# Substitutions in a minibinder against flavodoxin

The target was flavodoxin from Methanobrevibacter woesei.

Target sequence: MDLIAYFSISGNTKKVAEKLNSLVDADIFEIKAKKEYPTEYRSLVDVSKVEWEENQRPELAEDINIEEYDKLFLLYPNWFGTVPMVVATFLETHDFAGKTIQPICTNGGGGLGNSVSFIEELTDGEVFEGLGITSSQVDTCEDKLSKII

Starting binder sequence: QRRRRRLSRAEVQAEFEQYRQEYRALEQRVQDAAAGGASEGELAQALSDLVAFLRRIMDGTDEEHQRMPREILEELLEERRRNR

Predicted structure:
Amino acid sequence: MDLIAYFSISGNTKKVAEKLNSLVDADIFEIKAKKEYPTEYRSLVDVSKVEWEENQRPELAEDINIEEYDKLFLLYPNWFGTVPMVVATFLETHDFAGKTIQPICTNGGGGLGNSVSFIEELTDGEVFEGLGITSSQVDTCEDKLSKII
Amino acid sequence: QRRRRRLSRAEVQAEFEQYRQEYRALEQRVQDAAAGGASEGELAQALSDLVAFLRRIMDGTDEEHQRMPREILEELLEERRRNR
């Protein structure tokens, strides 16, 4: 069984996760922090910057047991060239030995940044090449998603 | 064949530091232009460069990226009027 794990504030990443779920038979889990994030973009950029500069690990609001999943689709927005720090918390909380990770990164046009390398540094799973989905591609990304299933 | 995907912790941190430094420099350029009484055109260009960098390293909608520099510019010009 596959797992779709996603983090989303603006809704872009959630839309991609929902489209992916229509293409694959997978469980779906939203990664949420206990802290609240602002939805106003300028404020969100500032919070993202601080979390990244301080190498924070925001606490998860809830978690999931991933032992029974062999493949994880990890969906996240690009925040300062990498995964949001709460996604880093999720990655550090679990043992990925013997599992595969498919990164899928929503972004403003700059692609994956260094996120795949960062995921590789944090986990012992097999990390696949990432797939970037720009904000303009979110509503029409099914063909791209089909290529990594 | 994909062995180079295993970056060391130090290499990952160096890449993060490079992004941090570039962002800080772009922010400082906006602040210096605003404090130095730069023309509206110069300030708009500095803001455009900052937002172009943000598009490279952040997710966001096209509307958010287009609106952000306008809002910041309006705030800075309003501050100039109040300080005259």

All structures and binding effects were predicted by computation, and none was measured experimentally.

## 1. G60→R

The binder loop substitution G60→R diminished predicted affinity relative to the starting design, which remained the baseline. Arginine kept the backbone hydrogen bond that glycine had made to target S135. It also hydrogen-bonded to target S10 and the T39 backbone and packed against target Y41 and L44. In binder helix 1, however, F16 lost its packing with target T82 and F118, and E15 with target N114. These losses may have outweighed the gains.

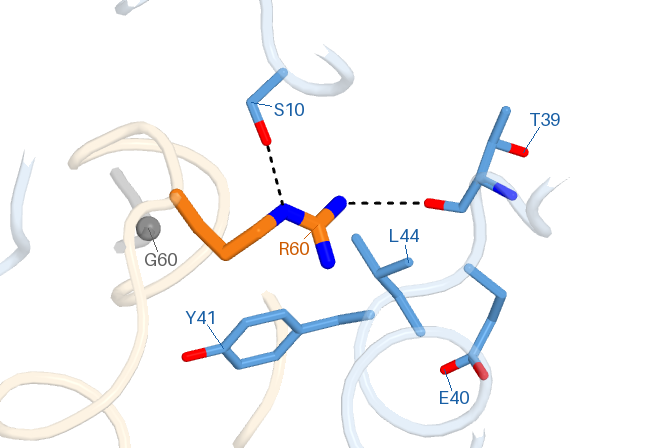
G60→R with target S10, T39, E40, Y41 and L44, showing the old side chain in gray, the new one in orange and target residues in blue. Dashes in these pictures mark polar contacts in a single prediction; a bond that most other predictions lack is treated as absent in the text.

## 2. V12→L

In the modelled complex, V12→L in binder helix 1 was an affinity-enhancing change and was carried forward. Valine had touched only target F118, whereas leucine also reached N114 and S117. The longer aliphatic side chain probably covered this patch of the target more completely.

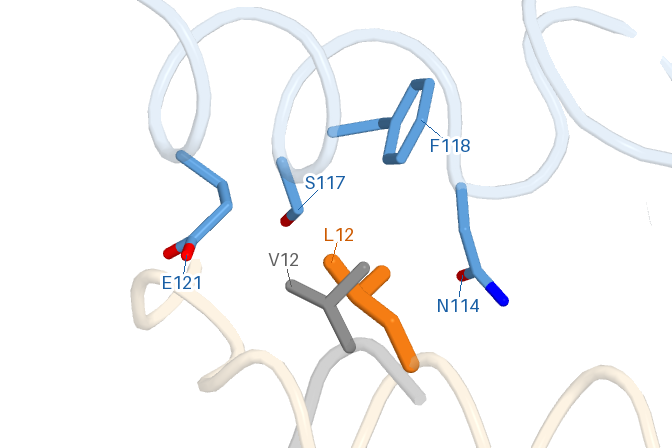
V12→L with target N114, S117, F118 and E121.

## 3. R55→E

With R55→E in binder helix 2, the candidate was predicted to bind far more loosely than the baseline and was discarded. The arginine backbone had hydrogen-bonded to the backbone of target G110. The glutamate variant could not be placed reliably on the target. Since the original contact involved only main-chain atoms, it did not explain why reversing the side-chain charge was so costly.

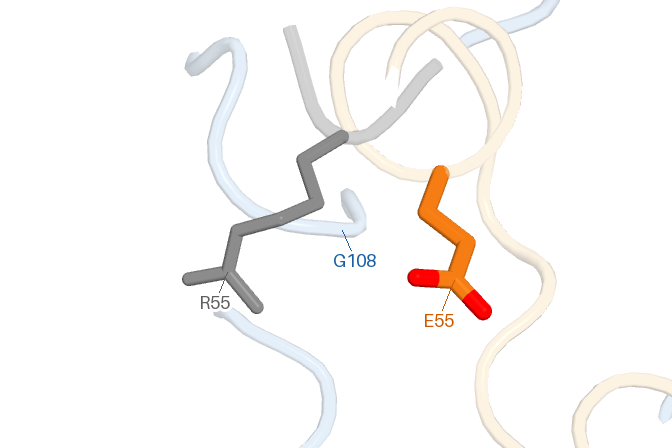
R55→E with target G108.

## 4. L12→F

L12→F, within the binder's helix 1 contact surface, disfavored predicted binding, and leucine stayed in the baseline. Phenylalanine preserved the packing against target S117 and F118 but gave up N114. A rigid aromatic ring apparently fitted this surface less well than leucine did, despite offering more hydrophobic bulk.

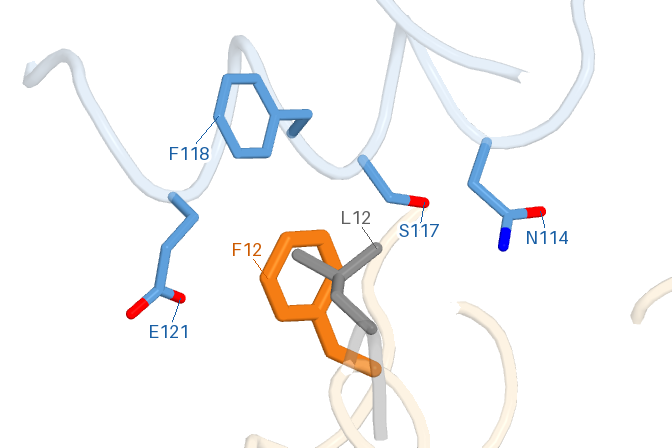
L12→F with target N114, S117, F118 and E121.

## 5. E64→I

E64→I in binder helix 3 appeared to hurt predicted binding severely and was not kept. Glutamate had rested against target Y41, while the isoleucine candidate yielded no dependable binding geometry. Loss of the charge or the poorer helix compatibility of a β-branched residue might have contributed, but there were no reliable new contacts to confirm either idea.

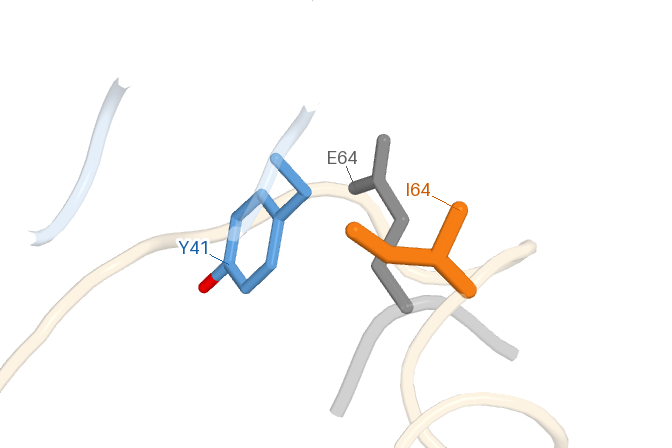
E64→I laid onto the baseline pose, with target Y41.

## 6. E15→R

After E15→R in binder helix 1, computed affinity fell far below that of the baseline, which was left unchanged. Glutamate had only grazed target N114, yet with arginine the placement of the binder became uncertain. So slight a contact did not account for the result, although it was notable that this substitution, like R55→E, reversed a charge.

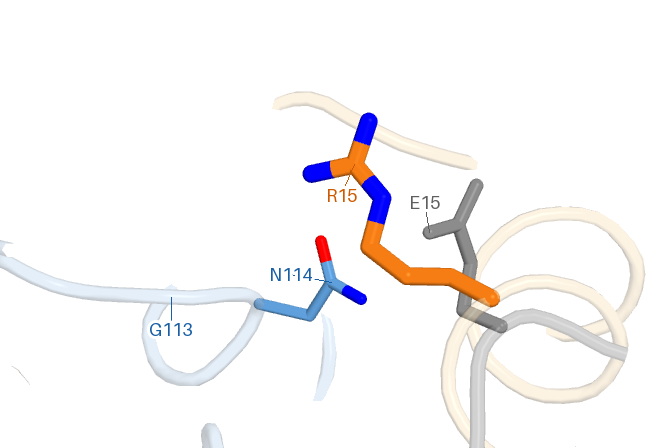
E15→R laid onto the baseline pose, with target G113 and N114.

## 7. M68→A

For the binder in the modelled complex, M68→A in helix 3 was a strongly affinity-reducing change and was dropped. Methionine had lain across target Y41, R42 and V45, whereas alanine made no persistent contact. The hydrogen bonds from binder H65 to target Y41 and from binder R55 to target G110 also disappeared. The long nonpolar side chain may therefore have both covered the target helix and steadied other contacts.

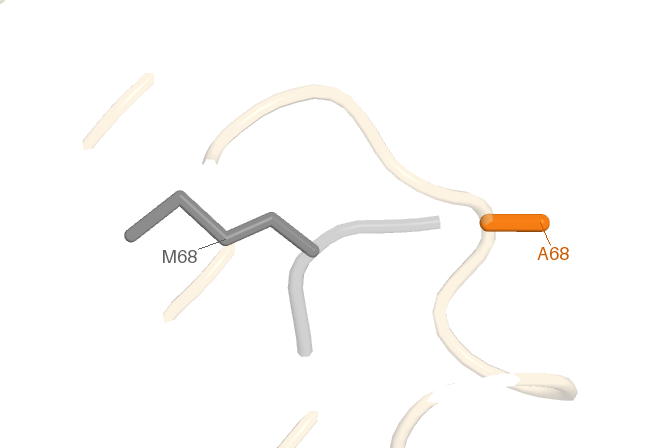
M68→A with the old binder laid onto the new pose and no target residue near enough to draw.

## 8. E64→Y

The candidate carrying E64→Y in helix 3 was expected to bind much more loosely than the baseline, so glutamate was retained. No trustworthy pose emerged to show what became of the packing against target Y41. Both an aliphatic and an aromatic replacement had now fared badly, which suggested that the acidic character mattered and that β-branching could not be the whole explanation.

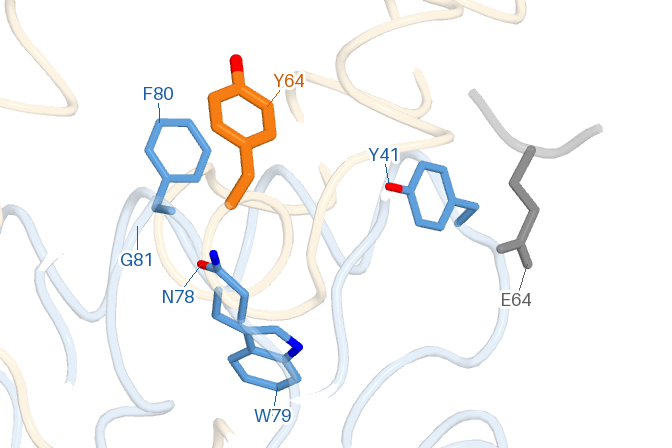
E64→Y laid onto the baseline pose, with target Y41, N78, W79, F80 and G81.

## 9. I57→Q

I57→Q, at the end of binder helix 2, disfavored modelled binding and was not adopted. Like isoleucine, glutamine formed main-chain hydrogen bonds with target F80 and G81 and packed against F80. Farther away, binder L7 lost its packing with target S117. The unchanged local contacts offered no explanation for the decline.

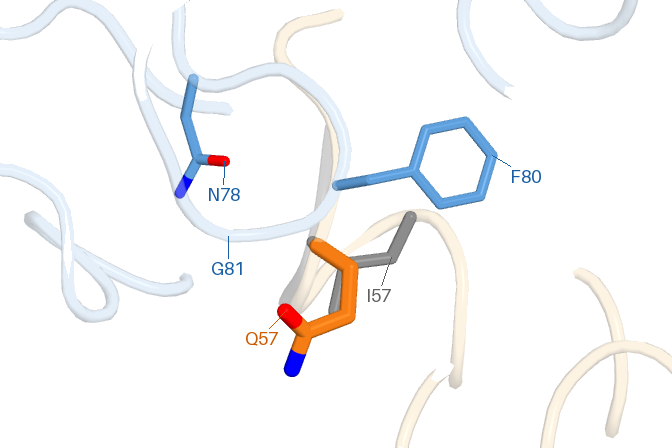
I57→Q with target N78, F80 and G81.

## 10. I57→T

I57→T, at the same binder position, seemed to help predicted binding and joined V12→L in the baseline. Threonine kept the same contacts with target F80 and G81. Elsewhere, binder R6 gained packing against target V116, a salt bridge with E120 and a hydrogen bond to the V127 backbone, while binder R55 lost its bond to target G110 and binder M68 its contact with target V45.

Taken with the glutamine result, this hinted that a compact, β-branched side chain suited position 57. The benefit may also have been indirect, arising from the new R6 contacts.

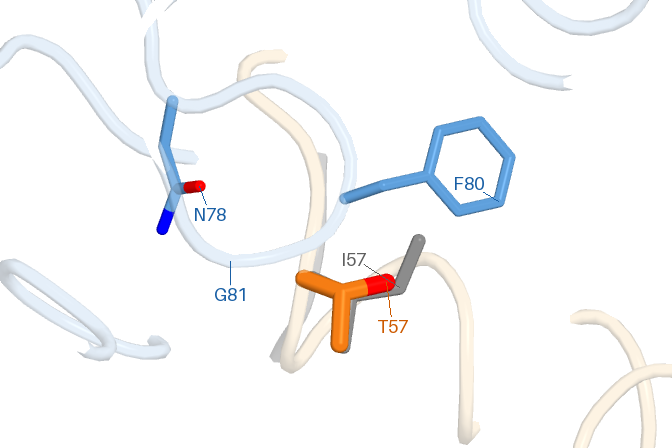
I57→T with target N78, F80 and G81.

## 11. M68→Y

M68→Y in binder helix 3 diminished predicted affinity against the baseline and was set aside. Methionine had contacted target Y41 and R42; tyrosine added packing with V45 and a hydrogen bond to D46. Binder L12 also reached target E121, but binder I72 lost contact with target R42 and binder F16 with target N114. With alanine apparently too small and tyrosine perhaps too bulky, flexible methionine seemed the better fit.

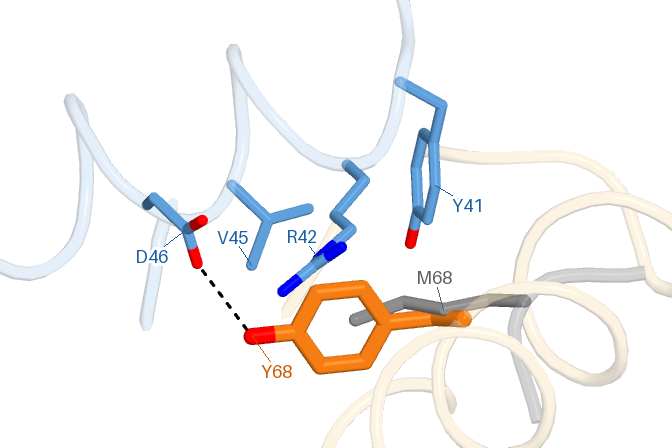
M68→Y with target Y41, R42, V45 and D46.

## 12. M58→F

In the computed complex, M58→F in the loop after binder helix 2 was an affinity-neutral change, and the baseline kept methionine. Both side chains packed against target V45, W79 and F80. Phenylalanine additionally reached target Y41, L44 and S48, but the backbone hydrogen bond to target G108 was lost, as was the contact between binder F53 and target F80. The gains and losses may have roughly cancelled.

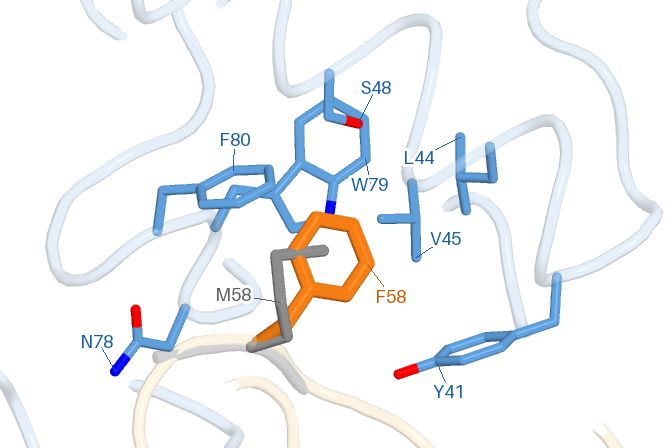
M58→F with target Y41, L44, V45, S48, W79 and F80.

## 13. D59→L

With D59→L in the same loop, the binder was predicted to bind about as tightly as the baseline, which kept aspartate. Leucine gave up the hydrogen bond to target T106 but preserved the main-chain bond to N78 and the packing with P77, T106 and N107. It added contact with target S135 and a backbone hydrogen bond to target Y41, while binder M58 lost its bond to target G108. The carboxylate thus appeared replaceable when backbone bonding and packing persisted at this position.

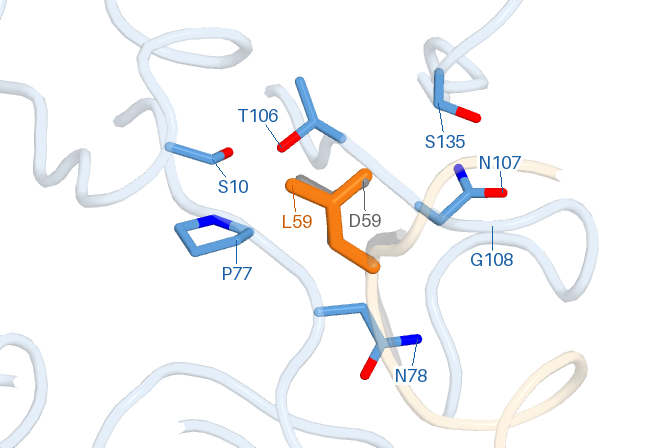
D59→L with target S10, P77, N78, T106, N107, G108 and S135.

## 14. R5→L

R5→L, in the binder's N-terminal loop, had a neutral influence on predicted binding and was not carried forward. Arginine had merely brushed target S117, and leucine formed no lasting contact. This side chain probably contributed little to the interface.

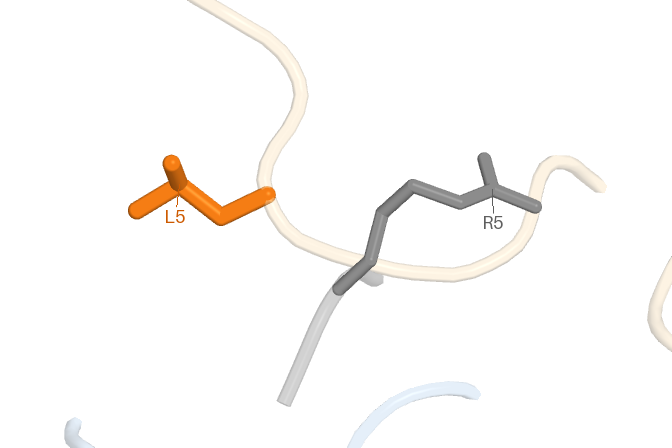
R5→L with the old binder laid onto the new pose and no target residue near enough to draw.

## 15. L12→Q

L12→Q in binder helix 1 seemed to hurt computed binding greatly, and the baseline stood. Leucine's packing against target N114, S117 and F118 gave way to marginal contact with S117, E120 and E121. The N-terminal contacts also shifted: binder R2 and R4 engaged target E129 and V116, respectively, while binder R6 lost target V116 and V127 and binder L7 lost its hydrogen bond to target S117. A polar amide was likely a poor replacement for a hydrophobic anchor.

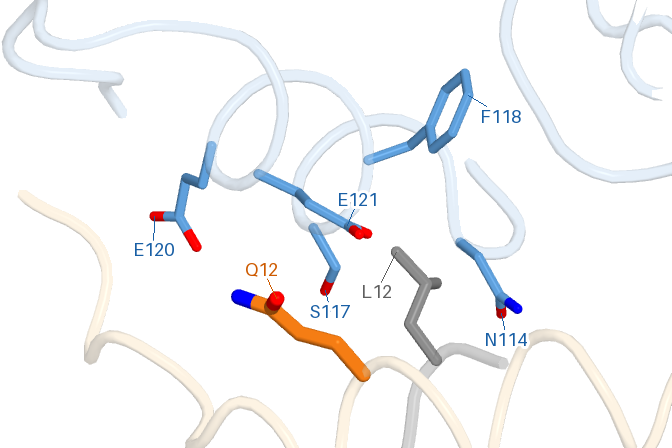
L12→Q with target N114, S117, F118, E120 and E121.

## 16. H65→F

H65→F in binder helix 3 improved predicted affinity and entered the baseline. Histidine had both hydrogen-bonded to and packed against target Y41. Phenylalanine lost that bond but packed against Y41 and G108, and the backbone of binder D59 gained a hydrogen bond to target Y41. Elsewhere, binder L12 exchanged target F118 for E121, and binder E27 lost its salt bridge with target K49. Broader nonpolar packing, with Y41 still finding a hydrogen-bond partner, plausibly explained the gain.

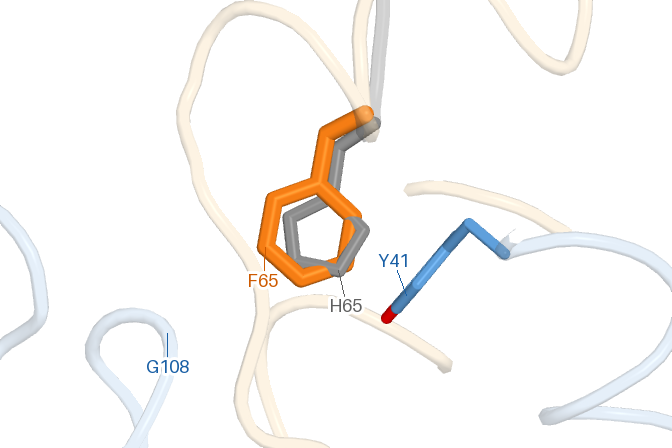
H65→F with target Y41 and G108.

## 17. E22→Q

For the modelled complex, E22→Q in binder helix 1 was an affinity-neutral change and was not retained. Neither residue touched the target consistently, so removing the charge presumably mattered little. Binder F16 lost contact with target N114 without evident cost.

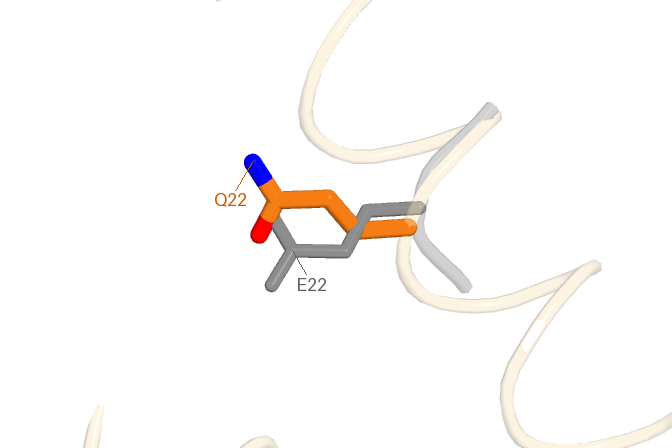
E22→Q with no target residue near enough to draw.

## The final design and what the predictions favored

The best design combined V12→L, I57→T and H65→F. It was predicted to bind far better than the starting design, and its interface was modelled with confidence.

Final binder sequence: QRRRRRLSRAELQAEFEQYRQEYRALEQRVQDAAAGGASEGELAQALSDLVAFLRRTMDGTDEEFQRMPREILEELLEERRRNR

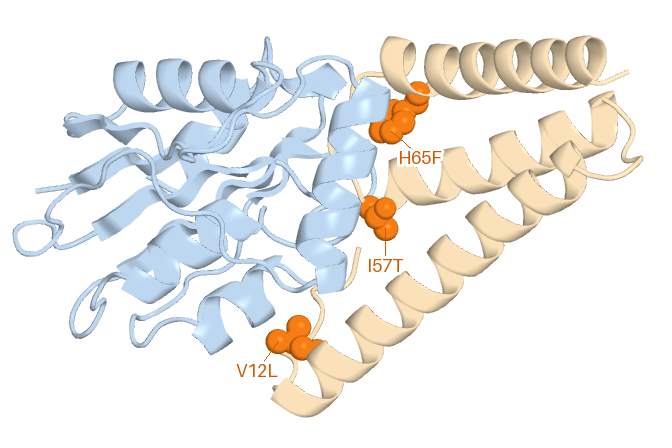
The final complex, with the target in pale blue, the binder in pale orange and side chains that differ from the start as orange spheres.

Against the target surface from N114 to E121, the predictions favored a medium-sized aliphatic residue at binder position 12, with leucine ahead of valine, phenylalanine and glutamine. Binder R3, R6 and R9 formed salt bridges with target E129, E120 and E121, and the binder aromatics F16, Y19 and Y23 covered target F118, W52 and F80, although these positions were not varied.

Binder residues 55 and 57–60 held the target largely through backbone hydrogen bonds. The predictions preferred compact threonine at 57, and accepted methionine or phenylalanine at 58 and aspartate or leucine at 59. Around target Y41 and R42, they favored a nonpolar aromatic ring at binder position 65 and flexible methionine at 68.

The predictions argued against charge reversal at binder E15 or R55, hydrophobic replacement of E64, arginine in place of G60, polar glutamine at 12, and alanine or tyrosine at 68. Larger side chains that added local contacts often brought no predicted benefit when established contacts were lost elsewhere.